Researcher: What surface of the target does this nanobody cover? The target is a type II toxin-antitoxin system RelE/ParE family toxin.

Target sequence: MKLKVLPRAVRDLAGIHAYIGADNEAAADAVAARIKKSLVLITLRPEIGRPTPQSRIREHSVPGLPYVLPYRVRGETVEVLRVFHTSRERPSKWIG

Starting nanobody: QLQLVETGGGLVKPGGSLRLSCVVSGFTIIEYSLAWVRQAPGKELEWVSSILALVNPAYYEDSVKGRFTISTDNAKNTLYLQMSSLKPEDTAVYYCARSSNFDNGDIESLDHWGQGTQVTVSS

Backbone model:
């Protein structure tokens, strides 16, 4: 499968890295590396995410971290919609 | 303001190597995806490689896979393309460019471009 990361998800990644990196650059890099592994995994095995009420949108929880990757499959492409911190109030829809 | 400046092009014999650099100012590369795109004489723009600078997934056009390596030095705000096993077919102007999304092969999403650097592979 092909990976596409939407603009809001790119901004989410940068924001997470900046937030953690203000106190600990090595920890920010480690979190980025863990998120990369999850991006690769959902691209190889797009059916592993749990279903959501929005049709064709799935969620993958990043192992050991408080982040969720909502994504959808469009043809041969896995589209990552967000990189969302689980302590925040989830929206009723990932896209609208 | 926003600038992407490519360097490292030149004349090289087939089988040779070059490293292209793209020094970025006016924005931080970790907030974007970056790409190399080339244009051979008389041809359309061809996507070469893309990288999401923060997390480093990298993708390549099939004809360069295994020969070219895209990378970043985020501390220097710089993108690289290491080219090896160069062929006459690699002769082109090479541009670096950025996008707000990461969508390998999508030239239309690229919103800022460098001026390009000439690579010539010839006997």
């Amino acid at each position: 499968m092909k990976l596409k990361v939407l603009p809001r998800a790119v901004r989410d990644l940068a924001g997470i890295h900046a937030y953690i990196g203000a106190d600990n650059e090595a920890a920010a890099d480690a979190v980025a590396a863990r998120i990369k592994k999850s991006l690769v995994l959902i691209t190889l095995r797009p059916e592993i995410g749990r279903p959501t009420p929005q049709s064709r949108i799935r969620e993958h929880s990043v192992p050991g971290l408080p982040y969720v990757l909502p994504y959808r499959v469009r043809g041969e492409t896995v589209e990552v919609l967000r990189v969302f911190h689980t302590s925040r109030e989830r929206p009723s829809k990932w896209i609208g | 303001q926003l600038q992407l400046v490519e360097t490292g092009g030149g004349l090289v014999k087939p089988g040779g190597s070059l490293r292209l650099s793209c020094v970025v100012s006016g924005f931080t590369i970790i907030e974007y995806s970056l790409a190399w795109v080339r244009q051979a004489p008389g041809k359309e723009l061809e996507w070469v490689s893309s990288i999401l600078a923060l997390v480093n997934p990298a993708y390549y056009e099939d004809s360069v896979k295994g020969r070219f390596t895209i990378s970043t030095d985020n501390a220097k705000n710089t993108l690289y393309l290491q080219m090896s096993s160069l062929k006459p077919e690699d002769t082109a102007v090479y541009y670096c460019a950025r996008s707000s999304n990461f969508d390998n092969g999508d030239i239309e999403s690229l919103d800022h471009w460098g001026q390009g650097t000439q690579v010539t592979v010839s006997s």

Modeller: It covers the toxin's N-terminal strand and the neighbouring helices. The binder's CDR3 loop runs along the strand, CDR2 lies mainly against the helices, and CDR1 reaches target Ala14. Numbering is sequential along each chain, with no antibody scheme. All the structures and outcomes here are computed rather than measured, so real binding may differ.

Researcher: Can you tell me whether Phe102Glu is predicted to make the nanobody a weaker binder?

Modeller: Yes, weaker in the prediction. Phe102, in CDR3, rests against target Leu3 and Val5, and its backbone hydrogen-bonds to that of Val5. With glutamate, the binder has no reliable placement, plausibly because a charge suits those nonpolar neighbours poorly. The starting design remains our baseline, the best so far.

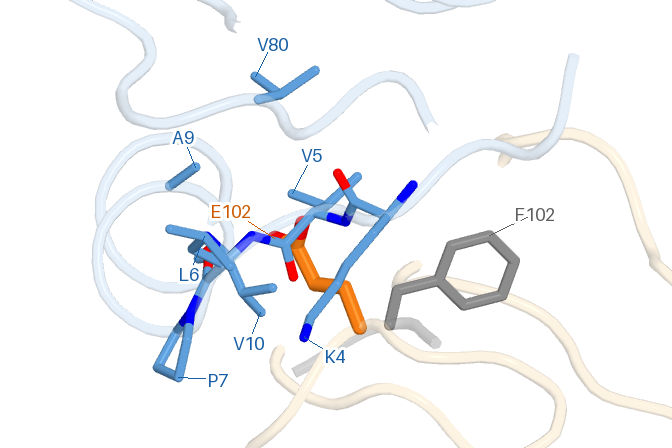
Phe102Glu is overlaid on the earlier pose, with the old side chain gray, the new one orange, and target residues including Val5, Leu6 and Pro7 blue. Each close-up shows one of several predicted models, with close polar atoms joined by dashes; only those that persist from model to model count as bonds in the text.

Researcher: Is the Leu52Tyr variant a stronger predicted binder than the baseline?

Modeller: No, it is expected to be far weaker. Leu52, in CDR2, sits against target Val5 and Val10, between strand and helix. The variant yields no trustworthy complex, which suggests too little room there for a large ring with a polar tip.

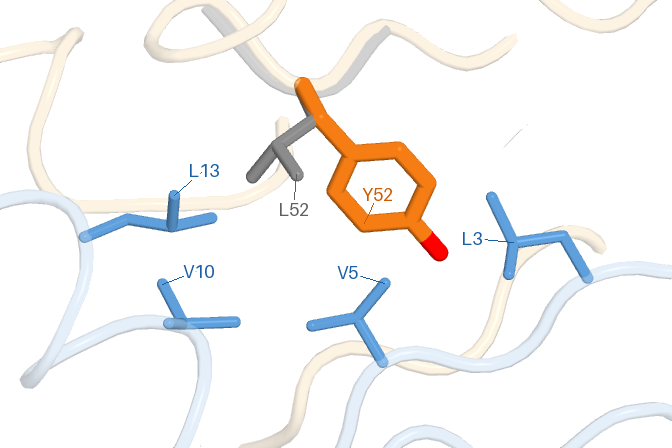
Leu52Tyr is overlaid on the earlier pose beside target Leu3, Val5, Val10 and Leu13.

Researcher: Is modelled binding preserved in the Leu54Ser variant?

Modeller: Preserved and greatly improved, by prediction. Leu54, in CDR2, contacts target Leu13 and His17. Serine keeps only Leu13, but binder Val55 gains a contact with target Ile35. The smaller side chain may let the loop settle more snugly against the helices. This variant becomes the baseline.

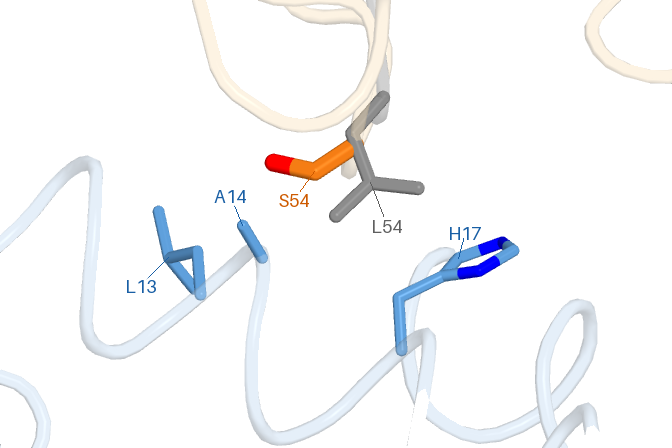
Leu54Ser is shown with target Leu13, Ala14 and His17.

Researcher: I wonder whether Leu52Val weakens predicted binding.

Modeller: Yes, the computed binding is much weaker. Valine is still hydrophobic, but it is shorter and branches nearer the backbone, so it may not reach target Val5 and Val10 as leucine does. The binder's position becomes uncertain. Together with the tyrosine result, this suggests a site with a narrow size preference.

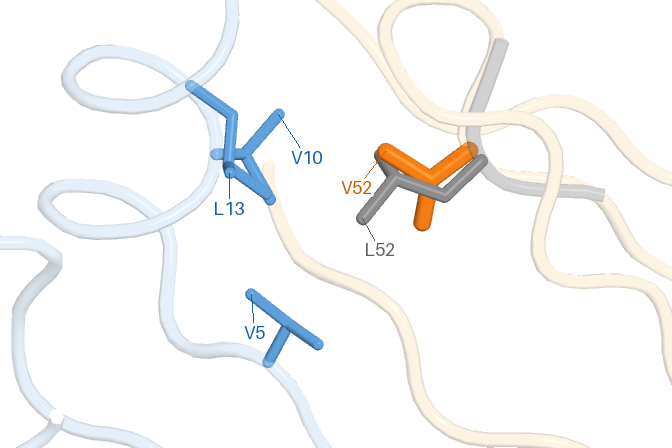
Leu52Val appears beside target Val5, Val10 and Leu13.

Researcher: Is the Asn101Glu variant expected to bind more strongly than the baseline?

Modeller: No, the prediction is about equivalent. This CDR3 position keeps its contacts with target Leu6 and Pro7, and glutamate adds a salt bridge to Lys4. However, target Lys2 loses both its salt bridge with binder Asp103 and its backbone hydrogen bond with binder Asn104. The gain and losses may cancel, and Asn101 stays.

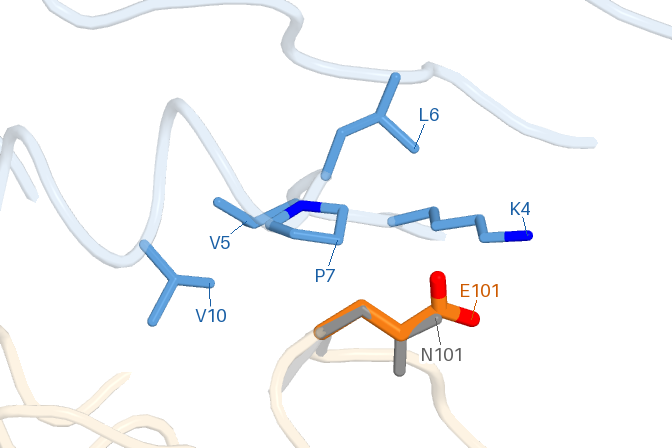
Asn101Glu is drawn with target Lys4, Leu6 and Pro7.

Researcher: Does predicted binding survive Val55Glu?

Modeller: No, it is predicted to fall sharply. Val55, in CDR2, nestles among target Leu13, Ala32 and Ile35. Burying a carboxylate in that hydrophobic patch would probably strip away its water without supplying a partner, and no convincing arrangement emerges for the variant.

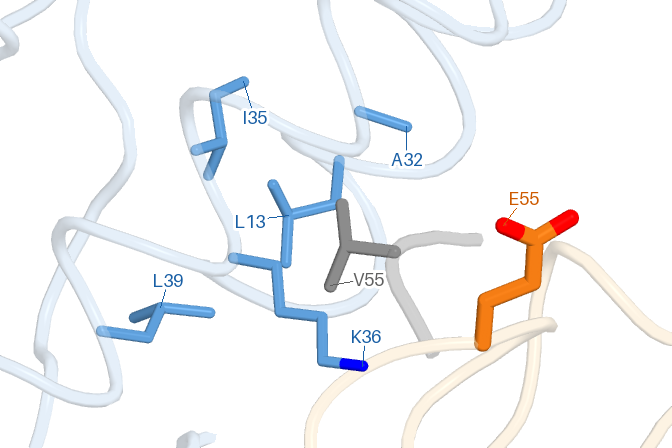
Val55Glu is overlaid on the earlier pose near target Leu13, Ala32, Ile35 and Lys36.

Researcher: Could you tell me if Ser54Gly makes a weaker binder in the model?

Modeller: Yes, a far weaker one in the model. Serine's contact with target Leu13 disappears, and glycine only grazes His17 and Ala32, although binder Leu52 now reaches Leu13. Since serine beats both leucine and glycine, the position seems to need a small side chain. Glycine may also leave the loop too flexible.

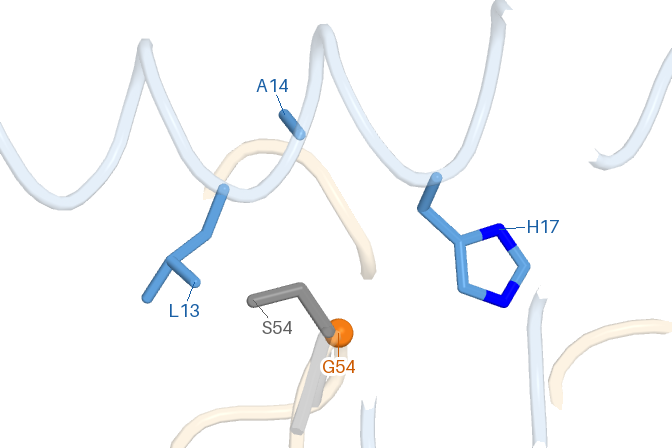
Ser54Gly is shown beside target Leu13, Ala14 and His17.

Researcher: Does the Phe102Leu variant outdo the baseline in computed binding?

Modeller: No, it is predicted to be weaker. Leucine retains both the backbone hydrogen bond and the packing with target Val5, but loses Leu3. With glutamate also falling short, the likely lesson is that phenylalanine's reach matters as well as its nonpolar character.

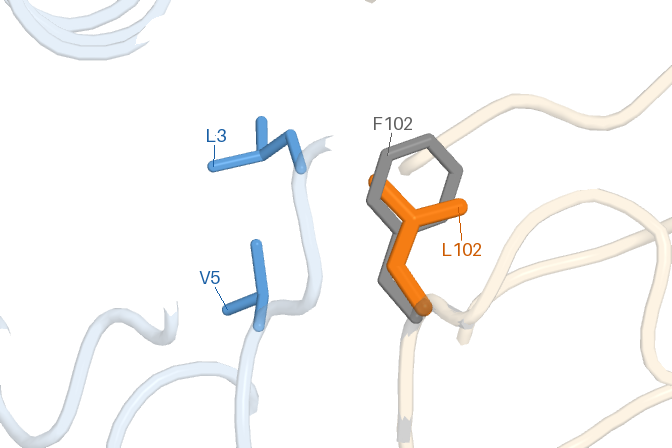
Phe102Leu appears with target Leu3 and Val5.

Researcher: Is binding expected to hold up with Ser100Trp?

Modeller: No, a large reduction is expected. Ser100, in CDR3, only brushes target Pro7 and Val10 in the baseline, and with tryptophan the complex cannot be placed with confidence. A light contact need not mean spare room, and the rigid double ring may crowd the start of the helix.

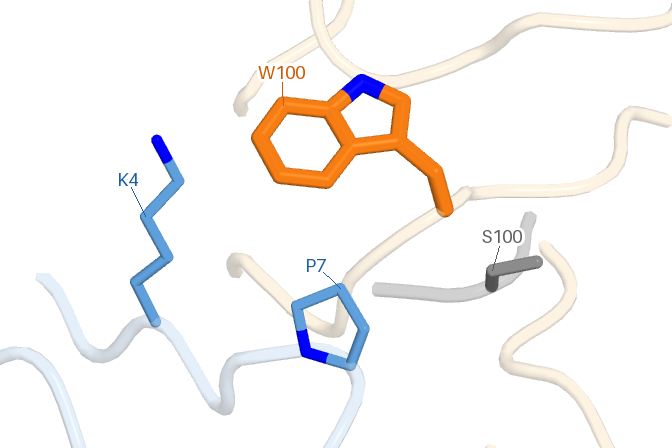
Ser100Trp is drawn near target Lys4 and Pro7.

Researcher: Would Glu31Leu make the predicted binding weaker?

Modeller: Yes, much weaker by prediction. Glu31, in CDR1, lies against target Ala14, whereas the leucine variant finds no dependable binding position. The contacts don't explain this, since glutamate has no salt bridge with the target to lose and leucine would seem a reasonable neighbour for alanine.

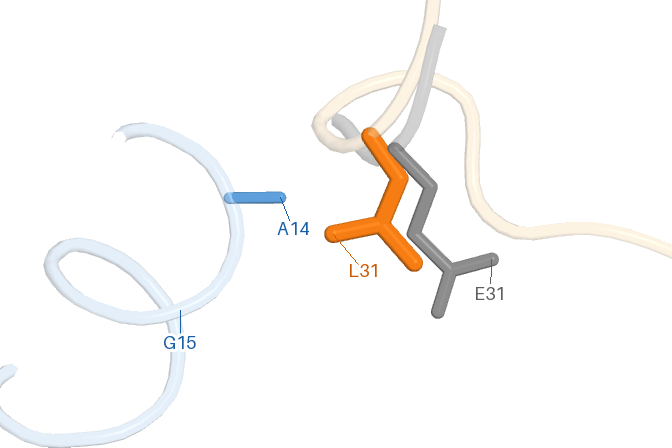
Glu31Leu is overlaid on the earlier pose beside target Ala14 and Gly15.

Researcher: Is the Tyr59Glu variant modelled as stronger than the baseline?

Modeller: No, it is modelled as far weaker. Tyr59, in CDR2, leans on target Leu3, and the substitution leaves the binder's orientation unresolved. Losing the ring could be responsible, or bringing a negative charge near the leucine, and this variant alone cannot separate the two.

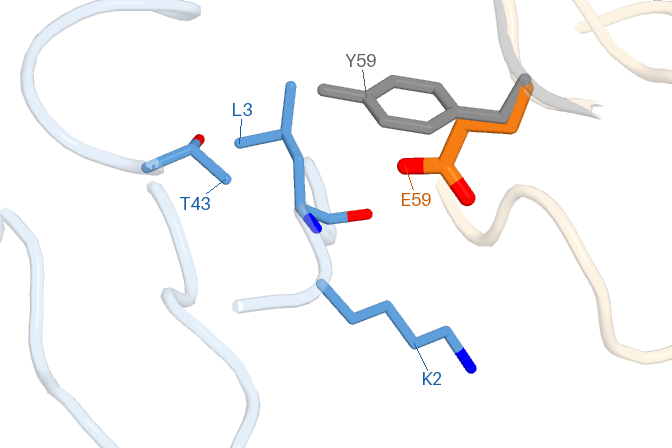
Tyr59Glu is overlaid on the earlier pose with target Lys2, Leu3 and Thr43.

Researcher: Does the Asn104Pro variant preserve predicted binding?

Modeller: Predicted binding is preserved and improved. Asn104, in CDR3, lies against target Lys2 and makes a backbone hydrogen bond with it. Proline keeps the bond and gives up the packing, so no added contact explains the gain. Its ring restricts the backbone and may hold the loop in a suitable shape. Pro104 joins Ser54 in the baseline.

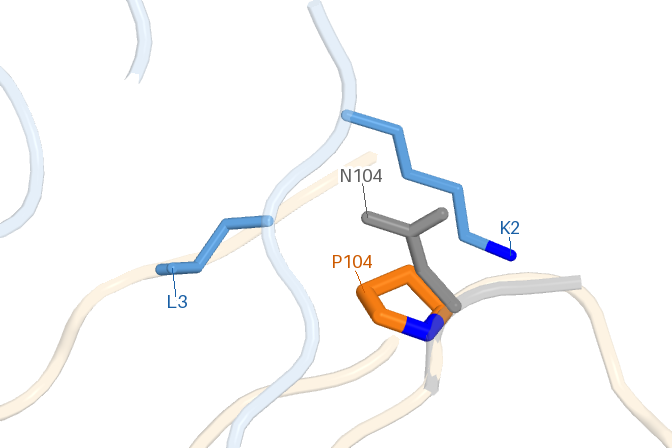
Asn104Pro is shown with target Lys2 and Leu3.

Researcher: I wonder if Val55Asp gives a weaker binder in the prediction.

Modeller: Yes, a far weaker predicted binder. Valine's fit against target Leu13, Ala32 and Ile35 gives way to a complex with no settled geometry. Aspartate is closer to valine in size than glutamate is, yet both fare badly, which points to charge as the shared problem.

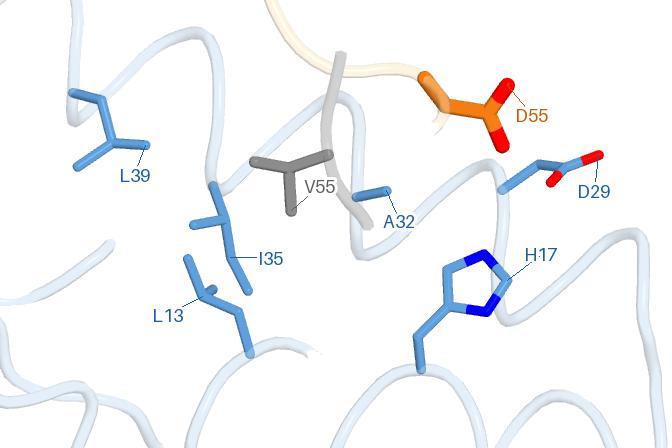
Val55Asp is overlaid on the earlier pose among target Leu13, Asp29, Ala32 and Ile35.

Researcher: Does Ile30Leu strengthen computed binding over the baseline?

Modeller: No, it is computed to be about the same. Ile30, in CDR1, skims target Ala14, His17 and Ala18. Leucine makes firmer contact with His17, and binder Pro57 picks up target Leu3. These extra contacts bring no clear benefit, so Ile30 is retained.

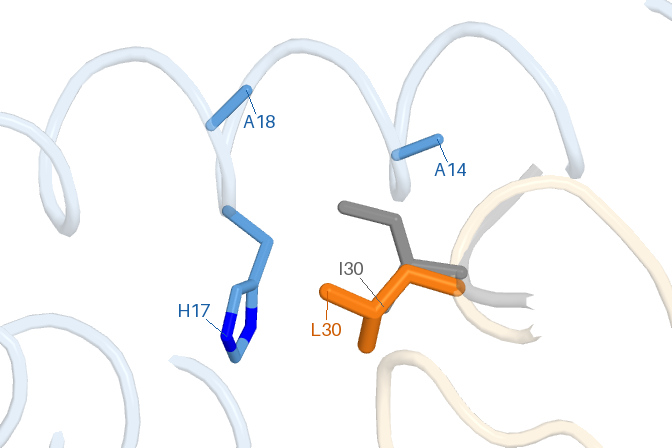
Ile30Leu appears beside target Ala14, His17 and Ala18.

Researcher: Is modelled binding maintained with Pro57Leu?

Modeller: Maintained and improved, in the model. Pro57, in CDR2, hardly reaches target Lys36, while leucine lies against both Lys36 and Leu39. Binder Leu52 loses its contact with target Val5, and binder Phe102 its contact with target Leu3. Covering more nonpolar helix surface, which can include a lysine's carbon chain, seems to outweigh those losses. Leu57 is carried into the baseline.

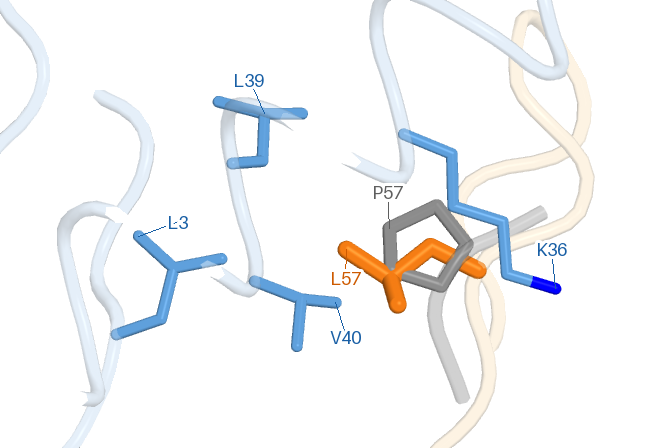
Pro57Leu is drawn with target Leu3, Lys36, Leu39 and Val40.

Researcher: Can you say whether Ser100Met is expected to weaken binding?

Modeller: It is expected to be no weaker, just equivalent. Like serine, methionine makes only glancing contact with target Pro7 and Val10. Its flexible chain can presumably bend away where tryptophan's ring cannot. The baseline keeps serine.

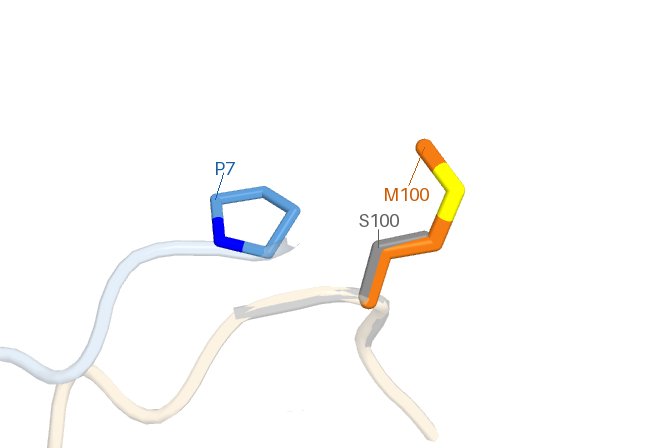
Ser100Met is shown next to target Pro7.

Researcher: Is the Asn101Met variant a stronger predicted binder than the baseline?

Modeller: No, the two are predicted to be comparable. Methionine contacts target Leu6 and Pro7 as asparagine does, and binder Leu52 regains target Val5. Asparagine, glutamate and methionine all keep the packing at position 101, which suggests that it depends little on the side chain's tip. Asn101 remains.

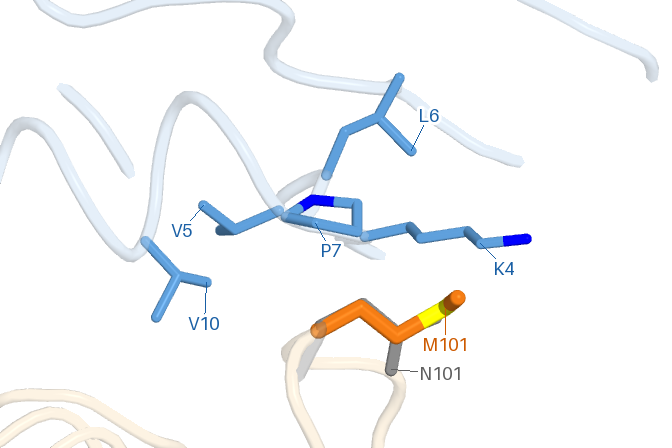
Asn101Met appears with target Val5, Leu6 and Pro7.

Researcher: Is computed binding preserved in the Tyr59Val variant?

Modeller: Yes, essentially preserved in the prediction. In this baseline Tyr59 only grazes target Leu3, and valine makes no consistent contact. Binder Leu52 regains target Val5, while binder Leu57 loses target Leu39. The ring seems dispensable here, so glutamate's penalty may come from its charge, though that comparison uses a different baseline. Tyr59 stays.

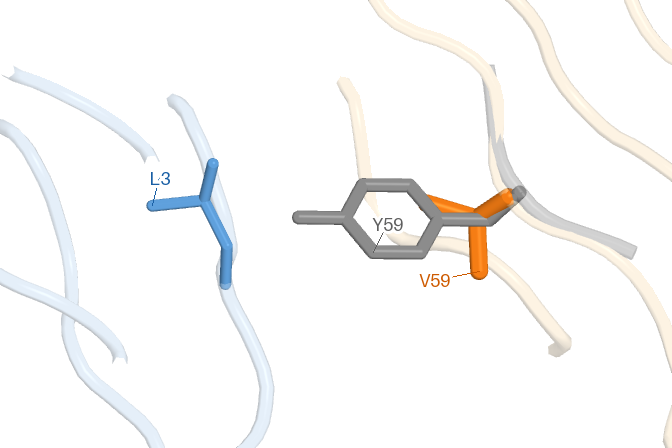
Tyr59Val is drawn beside target Leu3.

Researcher: Which design ranks highest overall?

Modeller: The Leu54Ser/Pro57Leu/Asn104Pro variant. Its predicted binding is far better than that of the starting design, and its interface is modelled with confidence.

Final nanobody: QLQLVETGGGLVKPGGSLRLSCVVSGFTIIEYSLAWVRQAPGKELEWVSSILASVNLAYYEDSVKGRFTISTDNAKNTLYLQMSSLKPEDTAVYYCARSSNFDPGDIESLDHWGQGTQVTVSS

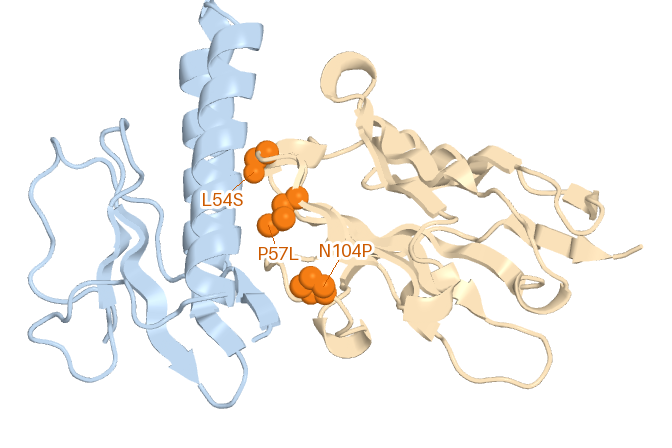
The whole final complex shows the target in pale blue and the binder in pale orange, with the Leu54Ser/Pro57Leu/Asn104Pro side chains as orange spheres.

Researcher: So what does this target want from a binder?

Modeller: Against the helices, the predictions favor a CDR2 with closely fitted, mostly nonpolar side chains. That means leucine at 52 against target Val10, valine at 55 among Leu13, Ala32 and Ile35, and leucine at 57 along Lys36 and Leu39. Position 54 does best with a small serine beside target Leu13, while binder Asn56 supplies a backbone hydrogen bond to Lys36.

Along the strand, they favor phenylalanine at 102, paired backbone to backbone with target Val5, and proline at 104, which keeps the hydrogen bond to Lys2. Binder Asp103 forms salt bridges with target Lys2 and Lys4, although no variant tests it or Asn56. Binder positions 30 and 101 tolerate the substitutions tried.

The predictions argue against acidic residues at binder positions 55, 59 and 102, tyrosine or valine at 52, glycine or leucine at 54, tryptophan at 100, and leucine at 31 or 102. Overall, they appear to reward side chains of the right size and a well-shaped loop more reliably than added contacts alone.